# Side-chain swaps at a nanobody interface

One aspartate stood out on the target, a bacterial transcriptional activator domain-containing protein from Bacillales: it hydrogen-bonded to three consecutive residues of the starting nanobody's CDR3 loop.

Target sequence, possibly a single domain: MWAESERQRLQLQWVQTAVKVVDWYYANDEWDKAITLCLDICHRYPLEEEAYFFLMKIFADMGRHSSVHKQYDQLTSVLWNELQEQPNPAITEWYQLWKQKNKE

Starting nanobody: EVQLVESGGGLVQPGGSLRLSCAASDYTLSIFFMGWYRQAPGKGREFVAAISILGLTGYADSVKGRFTISRDNSKNTVYLQMNSLRAEDTAVYYCAADLSRSRGNHYWGQGTQVTVSS

Modelled complex:
Amino acid sequence: MWAESERQRLQLQWVQTAVKVVDWYYANDEWDKAITLCLDICHRYPLEEEAYFFLMKIFADMGRHSSVHKQYDQLTSVLWNELQEQPNPAITEWYQLWKQKNKE
Amino acid sequence: EVQLVESGGGLVQPGGSLRLSCAASDYTLSIFFMGWYRQAPGKGREFVAAISILGLTGYADSVKGRFTISRDNSKNTVYLQMNSLRAEDTAVYYCAADLSRSRGNHYWGQGTQVTVSS
């Protein structure tokens, strides 16, 4: 119906804009602002994988390695519990590369 | 291991154009901040251009308005379009992929030579 279709369009627009703003904050080392926005995205849209991914990247750059692991585990858990799915393979690929580089 | 391969370098006259490509076969480049760097003989490697995860671009002052970085995630490739080339642009150009910006997590290609001869 038109009202439901419009709601979905507005939701998609908001998420797309918010993720672009996160990208800008991350590129400009505004880590606190990027984290705050990511957490807002995750609260509103718990299945939005991009927000978890940016959190992982930010925590990795801050040297907060346990937080990287926690975010990946949380993403994996929420996708499995809600959708019986695994994370986007690209996110898993990043995580495995990151773990490999940081064992040393 | 991320293996980056640059291509598109060559000899070109001043004012000419070249398009460099950077590709990987083993990893999805869209997960990285991507950049181009260059190194002239006897000098250190210097920043040229960068593109963020979602497409924000940044450039060194010396190339602004002449060079354009772009990415095509469907081809798993990053490009550097170089226009209005000058002799001082002569260098080996390196593609870099940043896993993490802070801890030396750059992956580098082997480089492609660009020579602008007047």
């Amino acid at each position: 119906m038109w009202a439901e279709s419009e709601r979905q369009r507005l939701q998609l627009q908001w998420v797309q804009t918010a993720v672009k703003v996160v990208d800008w904050y991350y590129a400009n080392d505004e880590w606190d602002k990027a984290i705050t926005l990511c957490l807002d995205i995750c609260h509103r849209y718990p299945l939005e994988e991009e927000a978890y991914f940016f959190l992982m990247k930010i925590f990795a750059d801050m040297g907060r390695h346990s937080s990287v692991h926690k975010q990946y585990d949380q993403l994996t858990s929420v996708l499995w519990n809600e959708l019986q799915e695994q994370p986007n393979p690209a996110i898993t690929e990043w995580y495995q590369l990151w773990k490999q580089k940081n064992k040393e | 291991e991320v293996q980056l391969v640059e291509s598109g370098g060559g000899l070109v006259q001043p004012g000419g154009s070249l398009r460099l490509s950077c590709a990987a076969s083993d990893y999805t480049l869209s997960i990285f901040f991507m950049g181009w760097y260059r190194q002239a003989p006897g000098k250190g490697r210097e920043f040229v251009a960068a593109i963020s995860i979602l497409g924000l671009t940044g450039y060194a002052d010396s190339v602004k308005g002449r060079f354009t970085i772009s990415r095509d995630n469907s081809k798993n490739t990053v490009y550097l379009q170089m226009n209005s080339l000058r002799a001082e642009d002569t260098a080996v150009y390196y593609c870099a992929a940043d896993l993490s910006r802070s801890r030396g997590n750059h992956y580098w290609g082997q480089g492609t030579q660009v020579t602008v001869s007047s």

Numbering is sequential along each chain, with no antibody scheme. That aspartate, D61, lay in a mostly helical site. All structures and binding changes here are a computer model's predictions, not observations. Each candidate carried swaps in the nanobody and was compared with the baseline, the best design so far.

## 1. R101H

In CDR3, R101 lay against target Y26 and A27, hydrogen-bonded to their backbones and to D61, and formed a salt bridge with D29. With histidine there, computed binding went down. No reliable pose emerged; a shorter, mostly uncharged side chain probably could not replace the salt bridge.

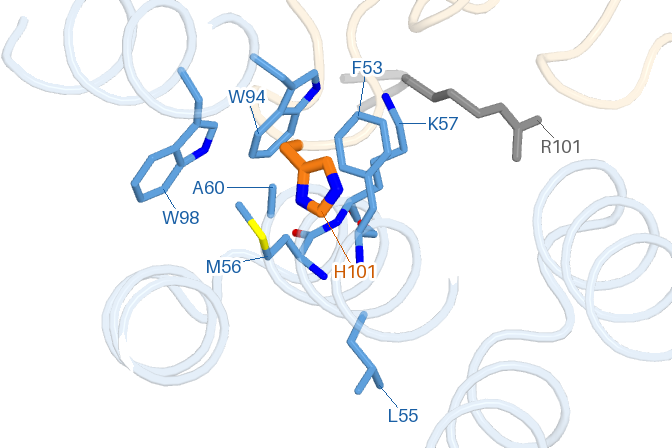
R101H overlaid on the earlier pose near target K57, A60 and W94, with the old side chain gray, the new one orange and target residues blue. Here and below, any dashes link polar atoms that lie close in one sampled model; the text goes by what most predictions agree on, which may be fewer bonds.

## 2. I53P/L56V

Both swaps fell in CDR2, where I53 touched target F54 and K57, and L56 touched target W24. The pair came out behind in the prediction. Its placement was uncertain. Proline may have distorted the loop, but the two effects could not be separated.

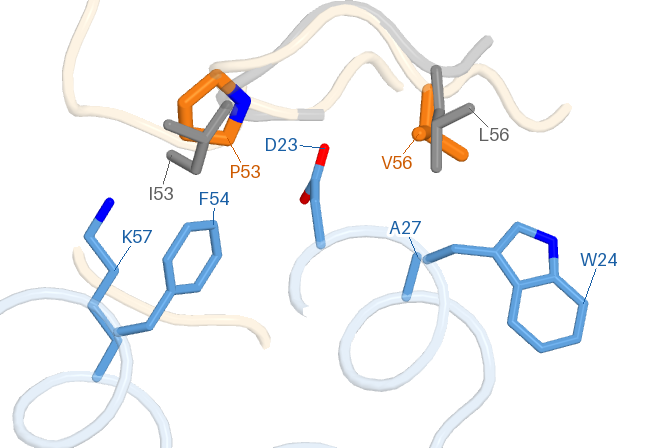
I53P/L56V with target W24, F54 and K57.

## 3. L56R

This candidate put arginine in place of the leucine resting on target W24. It was inferior by the score and had no dependable pose. A long, charged chain may suit that aromatic surface less well than a compact hydrocarbon.

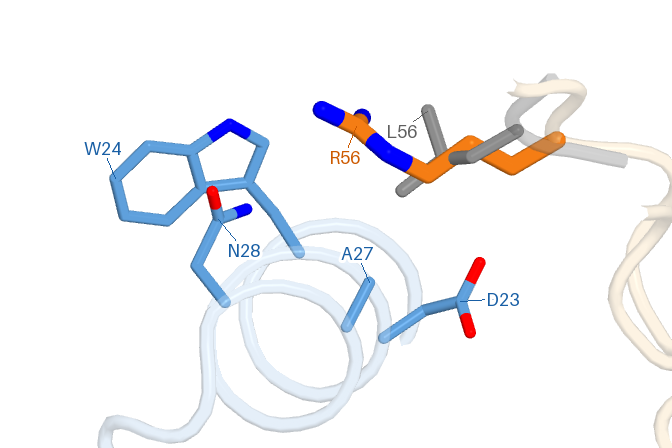
L56R beside target D23, W24, A27 and N28.

## 4. S52Y

S52 of CDR2 made a hydrogen bond to target D23. Tyrosine was predicted to be deleterious, and the model could not place the binder with confidence. Although tyrosine also has a hydroxyl, its ring probably holds that group too far out.

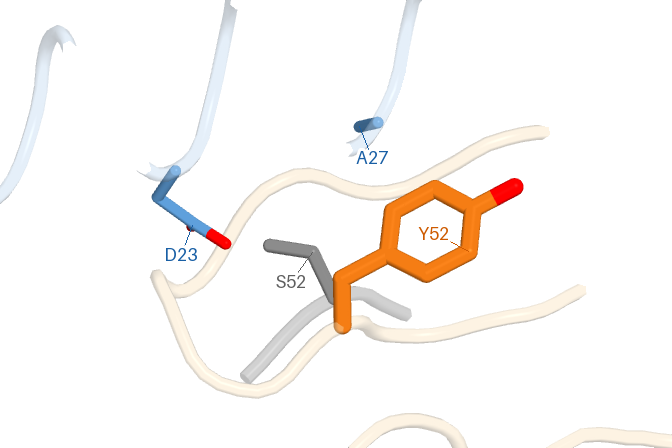
S52Y overlaid on the earlier pose near target D23 and A27.

## 5. S100T

S100 was one of the CDR3 residues hydrogen-bonded to target D61. Threonine was predicted to stabilize the complex, and it entered the baseline. T100 kept the bond and added packing against target K57 and D61, plausibly through its extra methyl group. Elsewhere, binder I31 lost a backbone hydrogen bond to K57, and binder F33 lost contact with A27.

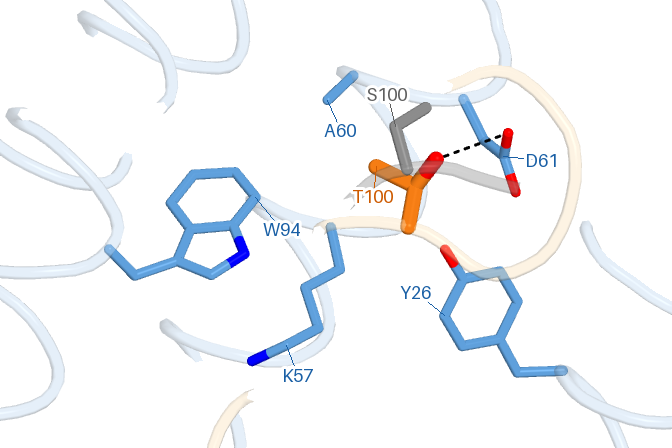
S100T among target Y26, K57, A60, D61 and W94.

## 6. L99W

L99 of CDR3 nestled against target W94, L97 and W98, with a backbone hydrogen bond to W94. Tryptophan came out far behind in the prediction. No trustworthy pose was found, suggesting that this hydrophobic patch lacked room for a double ring.

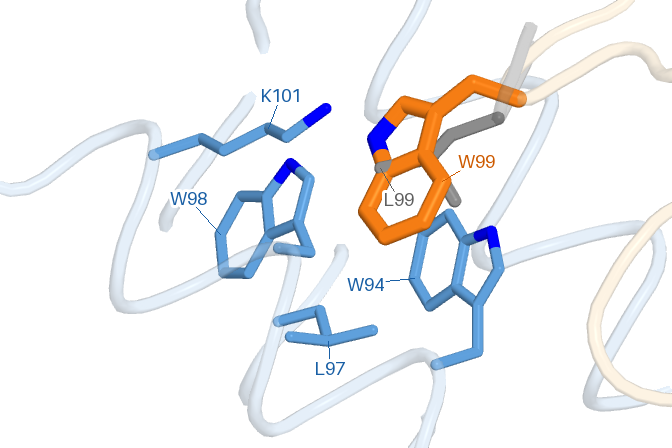
L99W with target W94, L97, W98 and K101.

## 7. D26P

In CDR1, D26 only grazed target E93. Proline was predicted to be neutral and was not kept. It made no lasting target contact, while binder I53 lost touch with target F54, and binder L54 with K20. Position 26 apparently contributed little.

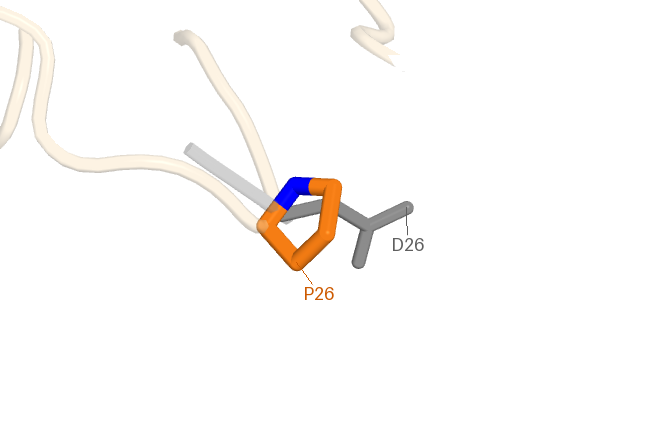
D26P, with no target residue near enough to draw.

## 8. L54P

L54 of CDR2 packed against target V19, K20, D23 and F54, and its backbone hydrogen-bonded to D23. Computed binding fell sharply with proline, and the pose was unresolved. Proline has no backbone NH to donate and less reach than leucine, so it probably compromised both roles.

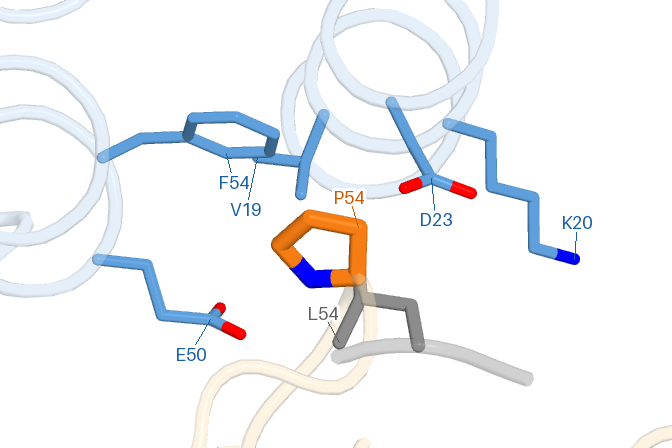
L54P near target V19, K20, D23 and F54.

## 9. S102D

S102 in CDR3 hydrogen-bonded to target D61 through both backbone and side chain. Aspartate was about level by the score, so serine stayed. D102 kept the backbone bond and packed against target W31 and D61, but brought two negative charges close together. The gains and costs may have cancelled.

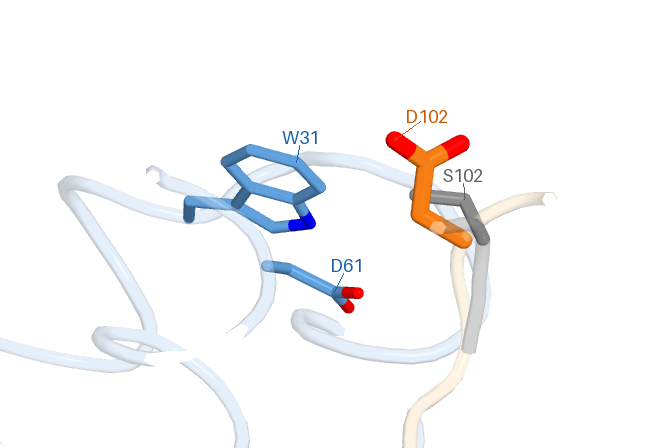
S102D beside target W31 and D61.

## 10. T100I

T100 touched target K57 and D61 and hydrogen-bonded to the latter. Isoleucine was predicted to destabilize the complex severely, and it gave no credible pose. Serine and threonine both offer a hydroxyl in a small side chain; isoleucine is bulkier and wholly nonpolar, a likely mismatch beside a carboxylate.

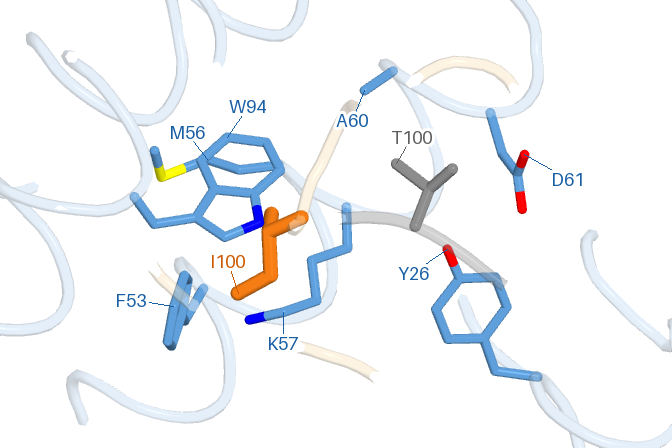
T100I overlaid on the earlier pose near target K57, A60 and D61.

## 11. R103G

R103 of CDR3 had no consistent contact with the target. Glycine came out ahead in the prediction and joined S100T in the baseline. G103 formed a backbone hydrogen bond to target D61, perhaps because its flexibility let the loop turn toward the carboxylate.

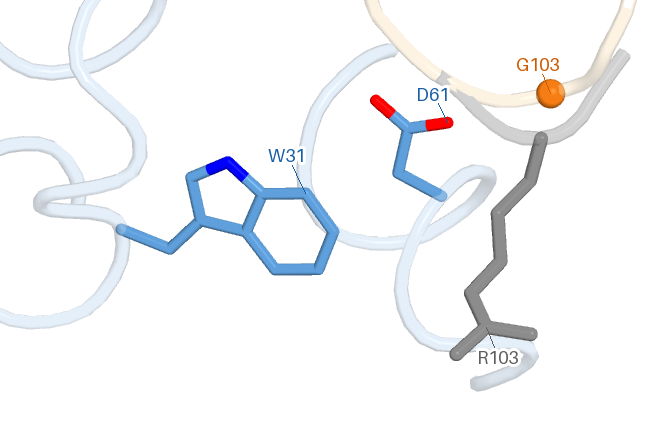
R103G with target W31 and D61.

## 12. I53W

In this baseline, binder I53 leaned only on target K57. Tryptophan was far inferior by the score. The binder could not be positioned reliably, so no contacts explained the loss; the ring may have fitted poorly with the loops as they then stood.

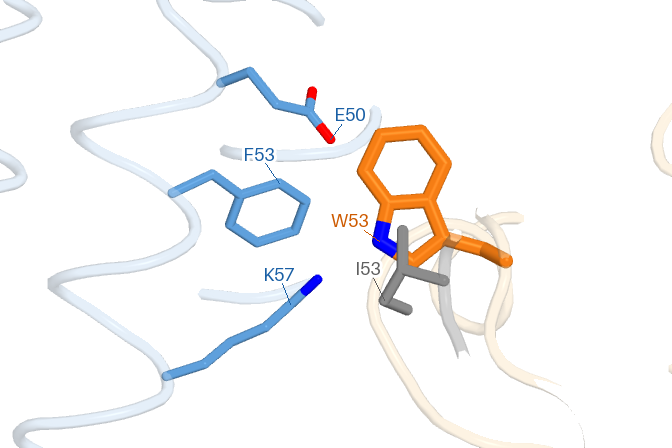
I53W overlaid on the earlier pose near target E50, F53 and K57.

## 13. L54F

Phenylalanine replaced the binder leucine that touched target V19, K20, D23 and F54. Computed binding went down. The ring reached target E50 but left K20, and the pose shifted, costing binder R101 its hydrogen bond to A27 and binder H106 its bond to K101. The larger side chain seemed to fit only by displacing the nanobody.

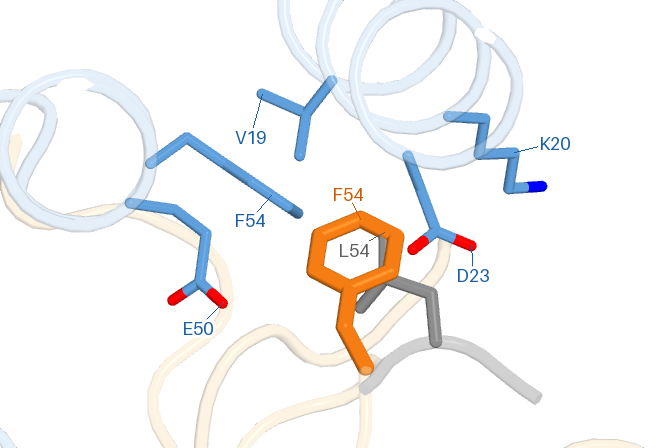
L54F among target V19, K20, D23, E50 and F54.

## 14. T28S/L56V

T28 of CDR1 brushed target E93, while L56 lay against target D23 and W24. Together the swaps were predicted to be beneficial, and both passed into the baseline. S28 still only skimmed E93, and V56 packed against W24 and A27. Binder I31 regained its backbone bond to K57 but lost contact with E93. Neither swap was tested alone, so neither can take the credit, though the result made proline the likelier problem in candidate 2.

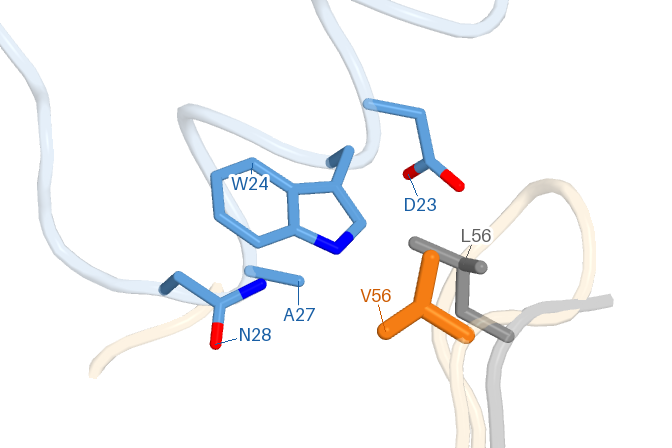
L56V beside target D23, W24, A27 and N28.

## 15. S52T/L54F

Binder S52 and L54 each hydrogen-bonded to target D23, and L54 also packed against target V19, K20, D23 and F54. The double swap was predicted to be strongly deleterious. It yielded no firm pose. L54F had already fallen behind alone, and threonine may have added crowding near D23, although its share was not isolated.

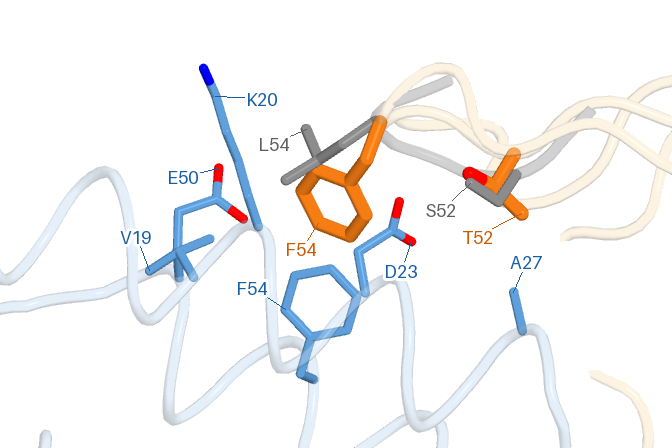
S52T/L54F overlaid on the earlier pose near target V19, K20, D23 and F54.

## 16. I53W

This swap returned on a baseline carrying T28S/L56V, in which binder I53 touched target F54 and K57. It was superior by the score and was carried forward. W53 spanned target Y26, F54 and K57, and binder T100 gained contact with A60. Binder I31 lost its contacts with target F53 and K57, and binder F33 lost target Y26.

Only T28S/L56V distinguished this candidate from candidate 12. That pair may have let the loops accommodate the ring, a reminder that a swap's effect depends on its background.

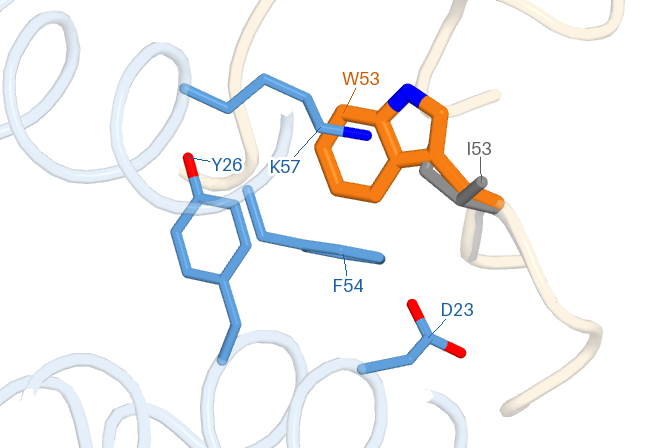
I53W with target D23, Y26, F54 and K57.

## 17. S28V

Binder S28 made only glancing contact with target E93. With valine, computed binding dropped steeply, and the baseline stood. V28 had no persistent target contact and the pose moved: binder W53, L54 and T100 lost target F54, K20 and A60, respectively. So faint an original contact hardly explains this, but the hydroxyl shared by serine and threonine may have helped shape CDR1.

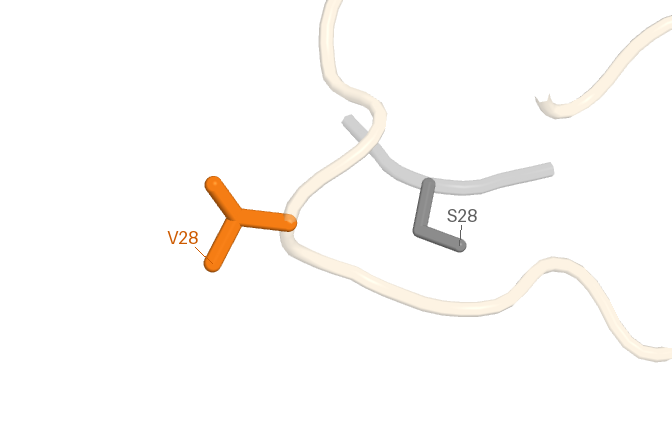
S28V with the old binder overlaid on the new pose and no target residue near enough to draw.

## What the predictions favor

The best design was candidate 16, carrying T28S/I53W/L56V/S100T/R103G. It came out far ahead of the start in the prediction, with a confidently modelled interface.

Final nanobody: EVQLVESGGGLVQPGGSLRLSCAASDYSLSIFFMGWYRQAPGKGREFVAAISWLGVTGYADSVKGRFTISRDNSKNTVYLQMNSLRAEDTAVYYCAADLTRSGGNHYWGQGTQVTVSS

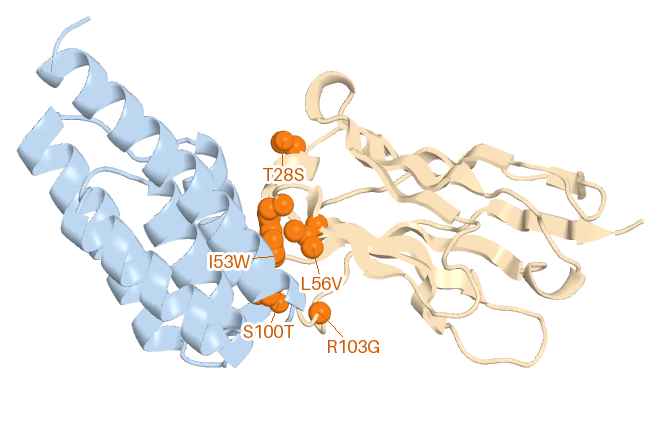
The whole final complex, with the target pale blue, the binder pale orange and side chains changed from the start as orange spheres.

Around target D61, the predictions favored backbone hydrogen bonds from CDR3 and small residues: threonine at binder position 100, serine or aspartate at 102, and glycine at 103. In the final model T100 contributed packing rather than a hydrogen bond, and G103 no longer held a steady contact. Arginine at 101 bridged to target D29.

Around target D23, they favored serine at binder position 52 and leucine at 54, with a compact hydrophobic residue at 56 against target W24. Tryptophan at 53 covered target Y26, F54 and K57, but was favored only alongside T28S/L56V. The target's W94, L97 and W98 suited leucine at 99, with binder Y27, I31 and F32 packing nearby, and position 28 fared best with a small hydroxyl side chain.

The predictions argued against large rings at binder positions 52, 54 and 99, proline at 54 and probably 53, arginine at 56, histidine at 101, and purely nonpolar replacements for the hydroxyl residues at 28 and 100.